The target was the C1q domain-containing protein of Pinctada imbricata.

Target sequence: MAPIAFFAELGHTLDKPNVGSPVIFDVVHLNDGNAYNNIHGVFTAPVSGLYHFTLELASPNEGSALHKVRVQMMRSWYVVGYVFLDGDGPYWSKSSATATLHLSRGDDIWVKVMYRDGQAQIAGSSYHSIFSGFLIRSV

Starting minibinder: MSEKMKKLLEKLLEALEEAKDIDPELYKEVKEYVDIVIKSGDYTEDTYFVLRIAFKQVISVVRGKEDFDDEDLDEYLESN

Here is the predicted structure of the unmutated complex.
Amino acid sequence: MAPIAFFAELGHTLDKPNVGSPVIFDVVHLNDGNAYNNIHGVFTAPVSGLYHFTLELASPNEGSALHKVRVQMMRSWYVVGYVFLDGDGPYWSKSSATATLHLSRGDDIWVKVMYRDGQAQIAGSSYHSIFSGFLIRSV
Amino acid sequence: MSEKMKKLLEKLLEALEEAKDIDPELYKEVKEYVDIVIKSGDYTEDTYFVLRIAFKQVISVVRGKEDFDDEDLDEYLESN
């Protein structure tokens, strides 16, 4: 049986992404089972089962003072994780969230912008910001 | 605004009213997003897709259907 797994990265730095918008990891490195849609940035469970997800983001800083961006990992319309990239100095930030979830067939896993302030950016390219997941076991 | 967006918003708002007493937190979160979209007029394909995710969850709650996927949603929207 072919695996269900994906690994994608953000292809371009997002500048001041709008609250409520999806973060679309559009550059696909792995999409076994074709369950990840890189147009909309959504993983849709093709079978009910146990799944694991990883979200990792970086925020670049070019010497700016305030730069905050916060996102939520979403299961449908429920929050299952957070990544906060808060800074006010000349430092890159990097943070991650993971989730192990029982999903029903058709459940959507995606990333939503929660909050931003200042020079809010999410770093693209070079694997700075990635989204991945895989099926552990179907039910 | 496209016809598909008009239909989705109309049906979503109808389902939301049914969800209000069943799952008030879901109602609150989805309604806030819908209000932002309507106020901004930002009817992009990304917004459409996010609203579809919301609709699937609202219908799942209102109808008690655990496996409500995109095909089920398309069928629901076509029946009206």
């Amino acid at each position: 049986m072919a695996p269900i797994a994906f690994f994608a990265e953000l292809g371009h730095t997002l500048d001041k992404p709008n609250v409520g918008s999806p973060v679309i990891f559009d550059v696909v490195h792995l999409n076994d089972g074709n369950a990840y849609n890189n147009i909309h940035g959504v993983f849709t469970a093709p079978v009910s089962g146990l799944y694991h997800f990883t979200l990792e983001l970086a925020s670049p800083n070019e010497g700016s003072a305030l730069h905050k961006v916060r996102v939520q990992m979403m299961r449908s319309w429920y929050v299952v994780g957070y990544v906060f990239l808060d800074g006010d100095g000349p430092y890159w930030s990097k943070s991650s969230a993971t989730a192990t979830l029982h999903l029903s067939r058709g459940d959507d896993i995606w990333v939503k912008v929660m909050y931003r302030d200042g020079q809010a950016q999410i770093a693209g390219s070079s694997y700075h910001s990635i989204f991945s997941g895989f099926l552990i076991r179907s039910v | 605004m496209s016809e598909k967006m008009k239909k989705l918003l109309e049906k979503l708002l109808e389902a939301l009213e049914e969800a209000k007493d069943i799952d008030p937190e879901l109602y609150k979160e989805v309604k806030e997003y819908v209000d932002i979209v309507i106020k901004s007029g930002d009817y992009t394909e990304d917004t459409y897709f996010v609203l579809r995710i919301a609709f699937k969850q609202v219908i799942s709650v209102v109808r008690g259907k655990e496996d409500f996927d995109d095909e089920d949603l398309d069928e629901y929207l076509e029946s009206n």

Every structure here was computed, and every binding outcome was inferred from those structures rather than measured.

Design 1. Carrying D67->E, the binder was predicted to be far stronger than the starting one. In a binder loop, D67 had only grazed target S48, S104 and R105. E67 hydrogen-bonded to target S48 and lay against target R105, forming a salt bridge, so the extra methylene probably brought the carboxylate within reach. Binder F68 gained a backbone hydrogen bond to target R105, while binder Q57 and E66 lost hydrogen bonds. This became the working design.

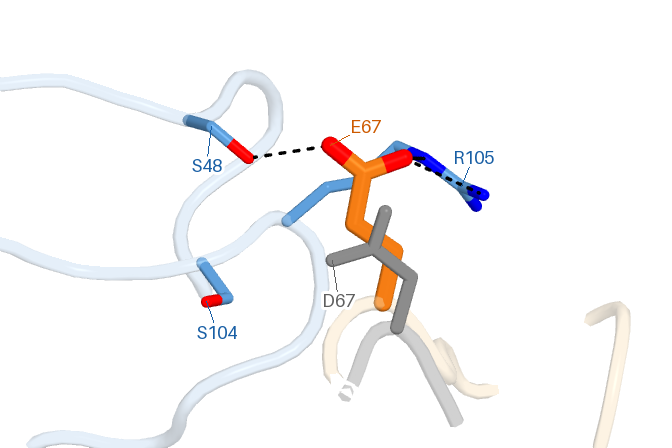
D67->E beside target S48, S104 and R105, with the old side chain gray, the new one orange and target residues blue. Dashes in these pictures mark polar contacts in a single prediction; the text counts only contacts that most of the models share.

Design 2. As far as modelled binding went, F68->D was detrimental. This loop position lost its backbone hydrogen bond to target R105, and neighbouring binder E67 lost its bond to target S48. Since F68 had bonded through its main chain, the replacement may have acted by changing the loop's shape. F68 was kept.

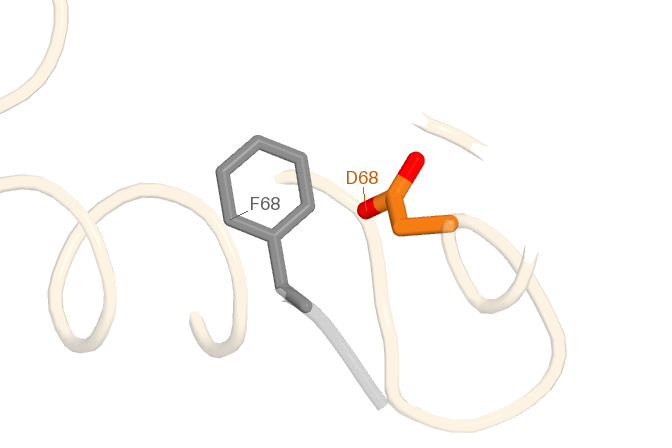
F68->D, with the old binder laid onto the new pose and no target residue near enough to draw.

Design 3. Note: D69->T was expected to leave the complex about as stable as before. The loop's D69 had formed a salt bridge with target R105, whereas T69 rested against that arginine. A charge here seemed dispensable, but the replacement was not adopted.

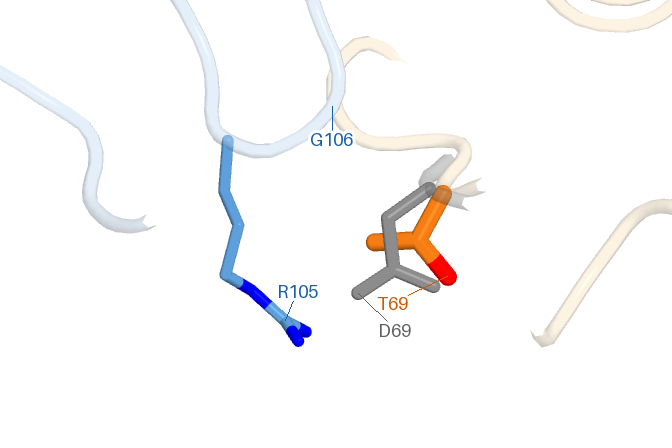
D69->T beside target R105 and G106.

Design 4. Basically, E29->I, D46->M, E66->Q and D69->Y together pushed predicted binding sharply downward. Binder I29 and M46 gained packing against target W77 and P22, respectively. In the loop, Q66 lost the backbone hydrogen bond to target S104, and Y69 exchanged the salt bridge with target R105 for a hydrogen bond and packing. Binder L26 and Q57 came off target W77. No single cause was isolated, and the set was dropped.

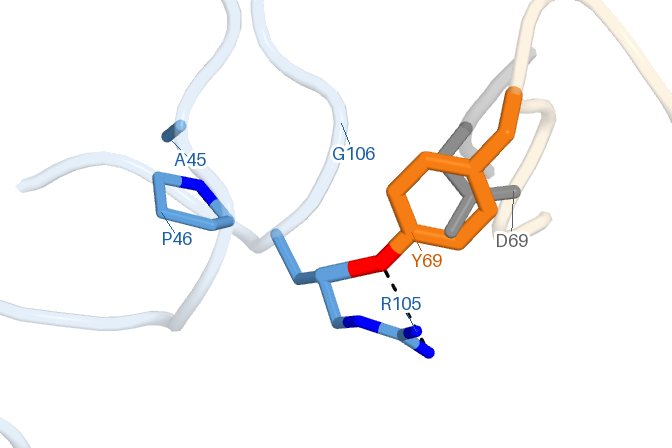
D69->Y beside target A45, P46, R105 and G106.

Design 5. Carrying V30->M, the binder was predicted to be about as strong as the working design. Both side chains leaned on target W77 from helix 2, suggesting that either hydrophobic shape served. V30 stayed.

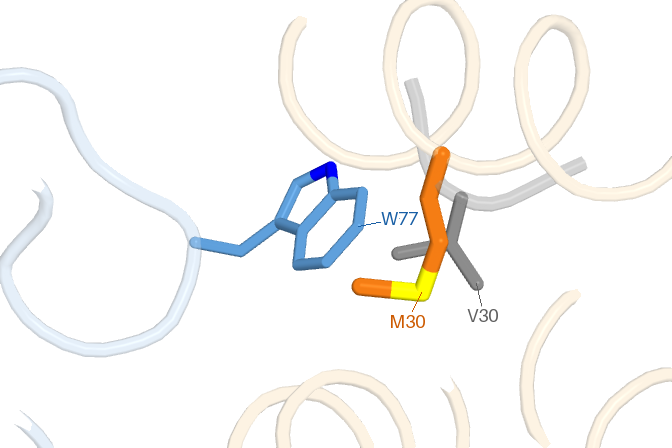
V30->M beside target W77.

Design 6. For computed binding to the target, D23->L was neutral. The loop's D23 had hydrogen-bonded to target Y78, which leucine merely brushed. That bond apparently contributed little, and the working design was unchanged.

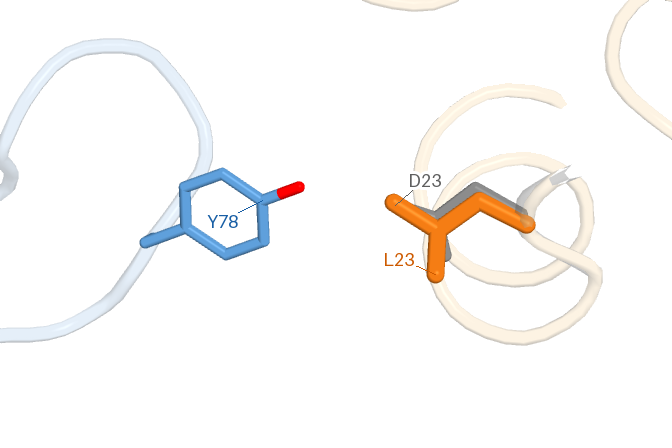
D23->L beside target Y78.

Design 7. Note: E29->I alone was expected to weaken the complex. In helix 2, I29 settled against target W77, which E29 had scarcely reached, but binder L26 and Q57 lost their contacts with that ring, as in design 4. The new contact may have displaced more useful ones. E29 was retained.

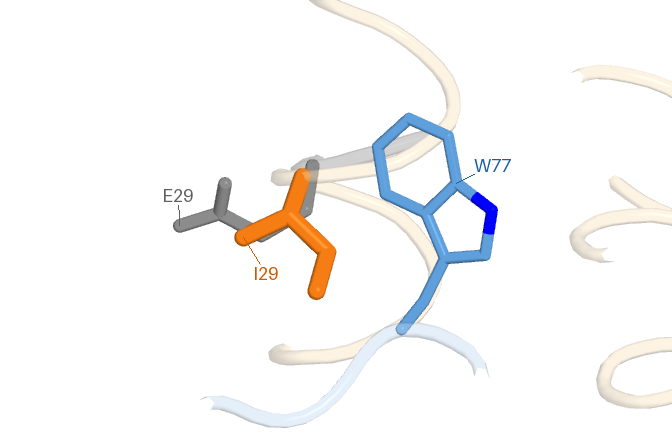
E29->I beside target W77.

Design 8. Basically, S79->N moved predicted binding neither way. Neither residue at this helix 4 position made lasting contact with the target, and S79 stayed.

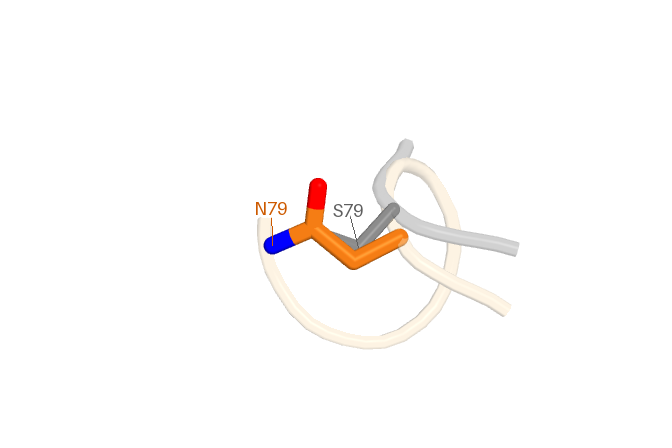
S79->N, with no target residue near enough to draw.

Design 9. Carrying V30->I, Y33->W, I53->Y and V61->L, the binder was predicted to be far weaker than the working design. Binder V30 and Y33 had touched target W77, while I53 in helix 3 had nestled among target V42, S76, W77, D108 and W110. The new binder could not be placed reliably, leaving no contacts to explain the result. Crowding was plausible, since every replacement added bulk. None was kept.

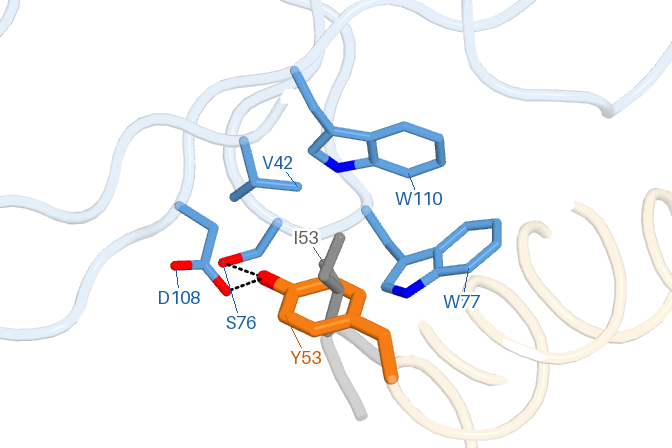
I53->Y beside target V42, S76, W77, D108 and W110.

Design 10. As far as predicted binding went, A54->F was highly detrimental. The small helix 3 alanine had sat against target W77. Phenylalanine also reached target S76 and W110, but binder V30 and Y33 lost the W77 contact while binder E25 and E29 gained it. The larger ring probably disturbed the fit of helix 2, and A54 was retained.

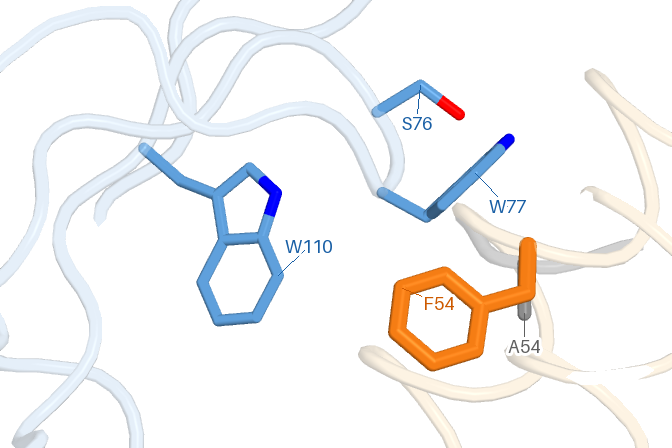
A54->F beside target S76, W77 and W110.

Design 11. Note: E67->A was expected to weaken the complex greatly. Alanine lost the hydrogen bond to target S48 and the salt bridge to target R105, and binder F68 and D72 also lost their bonds to that arginine. Together with design 1, this suggested that the loop needed both the charge and the length of glutamate. E67 stayed.

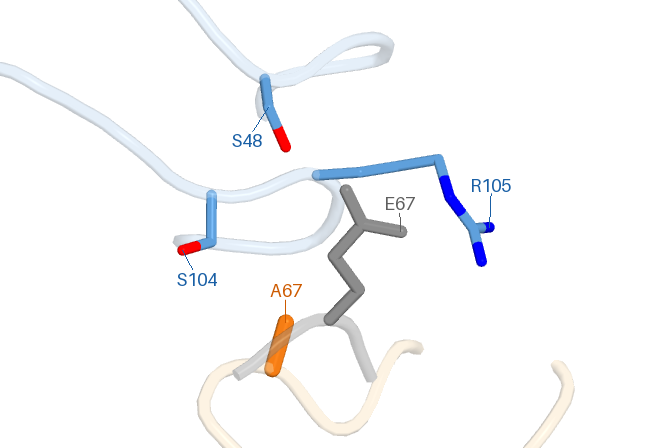
E67->A beside target S48, S104 and R105.

Design 12. Basically, K56->Y, Q57->F, V61->L and D72->Y drove computed binding steeply downward. Binder K56 and D72 had formed salt bridges with target D108 and R105, respectively, and Q57 had lain across target S76, W77 and Y78. Removing those charges may have hurt, but no trustworthy arrangement of the complex emerged to show why. The set was discarded.

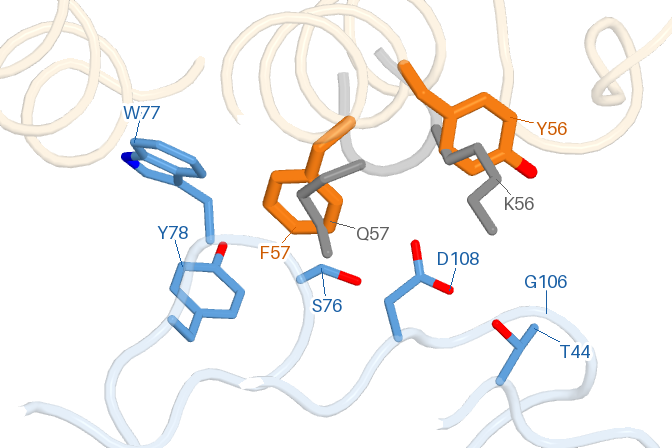
Q57->F and K56->Y beside target T44, S76, W77, Y78, G106 and D108.

Design 13. Carrying I53->M, A54->D, E67->D and D72->E, the binder was modelled as far weaker than the working design. It shifted on the target, with D54 forming a salt bridge to target K112 where alanine had touched target W77. M53 retained only part of the isoleucine's packing, binder positions 67 and 72 lost their salt bridges to target R105, and binder L26 and V30 left target W77. The new contacts apparently could not compensate, and nothing was carried forward.

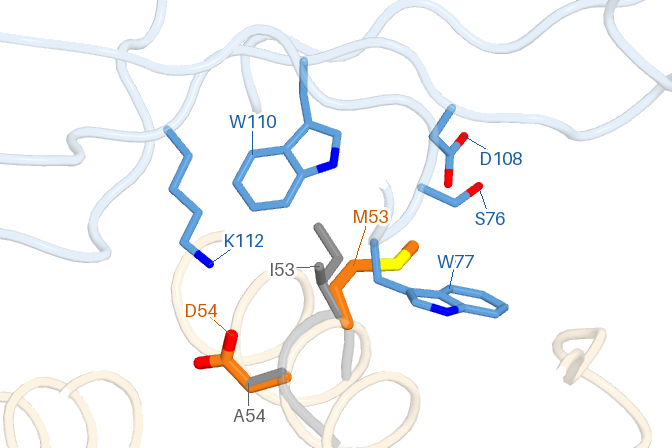
I53->M and A54->D beside target S76, W77, D108, W110 and K112, with the old binder laid onto the new pose.

Design 14. For expected binding to the target, D69->E was detrimental. The salt bridge with target R105 faded to a glancing contact, binder F68 lost its backbone bond, and binder I53 came off target V42 and W77. Since threonine had been tolerated, length probably mattered more than charge at this loop position. The replacement was dropped.

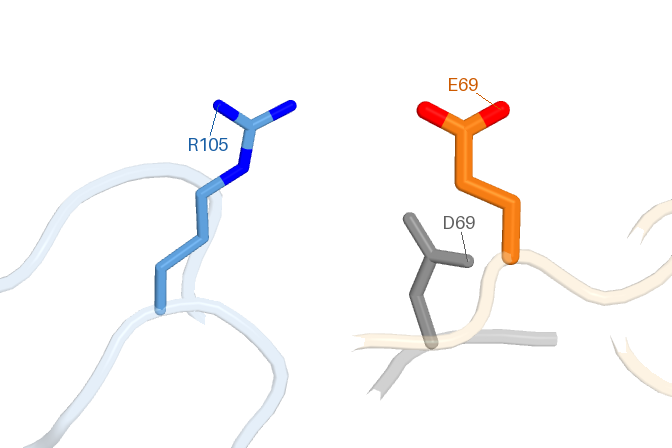
D69->E beside target R105, with the old binder laid onto the new pose.

Design 15. Note: K56->L was expected to weaken the complex severely. From helix 3, lysine had formed a salt bridge with target D108 and a hydrogen bond to the backbone of target G106. Leucine could form neither and found no stable contact, and binder E67 also lost its bond to target S48. This polar patch appeared to need the lysine's amino group, so K56 stayed.

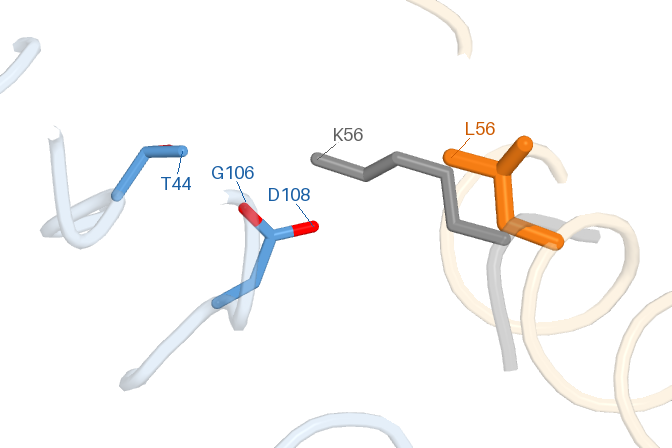
K56->L beside target T44, G106 and D108.

Design 16. Basically, D46->T, F49->N, K56->H and F68->Q pushed modelled binding far downward. In helix 3, T46 gained packing against target P22, while N49 kept target H40 but lost target V42. H56 and Q68 both disengaged from the target. Losing the lysine was a likely contributor, given design 15, though its share was not isolated here. The working design stood.

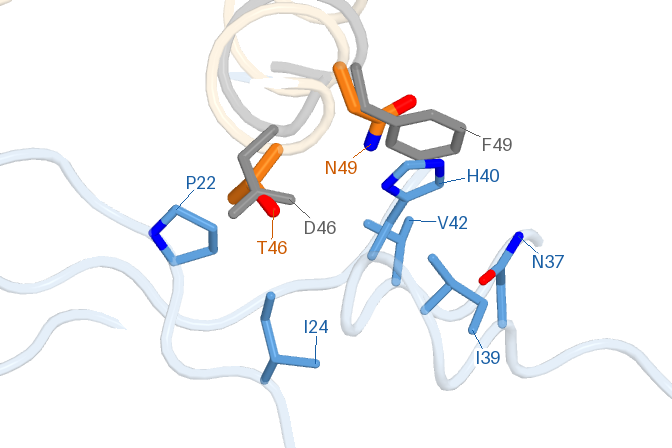
D46->T and F49->N beside target P22, I24, N37, I39, H40 and V42.

Design 17. Carrying A19->L, I36->M, F49->W and D69->T, the binder was predicted to be stronger than the working design. Position 19 in helix 1 still made no lasting target contact, and M36 in helix 2 now skimmed target V19 and G20. W49 kept target H40 but lost target V42, and T69 traded the salt bridge with target R105 for packing. Binder L26 and D46 gained contacts with target Y78 and P22, respectively, while binder D23 and F68 lost their hydrogen bonds. These mixed changes did not clearly explain the gain, and D69->T alone had been neutral. All four replacements were carried forward.

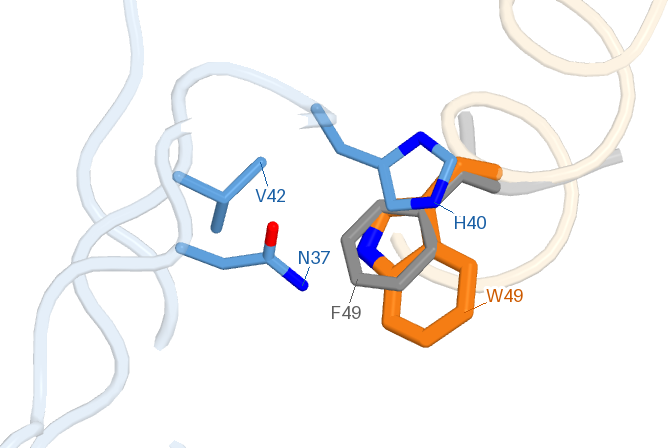
F49->W beside target N37, H40 and V42.

Design 17 was the best overall, combining A19->L, I36->M, F49->W, D67->E and D69->T, and was predicted to bind far better than the start.

Final sequence: MSEKMKKLLEKLLEALEELKDIDPELYKEVKEYVDMVIKSGDYTEDTYWVLRIAFKQVISVVRGKEEFTDEDLDEYLESN

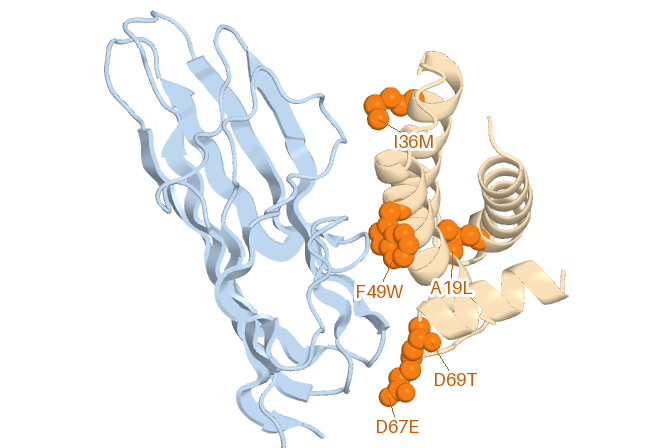
The whole final complex, with the target pale blue, the binder pale orange and side chains that differ from the start as orange spheres.

The predictions favored a close hydrophobic fit around target W77, Y78 and W110, supplied by binder L26, V30 and Y33 in helix 2 and V50, I53, A54 and Q57 in helix 3. Binder position 30 accepted valine or methionine, whereas position 54 did best with small alanine. An aromatic residue at binder position 49 met target H40 in each working design, although its contribution was never isolated.

Beside that patch, the predictions favored charged side chains with enough reach: lysine at binder position 56 for target D108 and G106, and glutamate at binder position 67 for target S48 and R105. The binder loop also fared better with phenylalanine than aspartate at 68, and with short aspartate or threonine than glutamate at 69. The changes to avoid were removing the charge at 56 or 67, shortening E67, and adding hydrophobic contacts at 29 or 54 that displaced existing packing around target W77.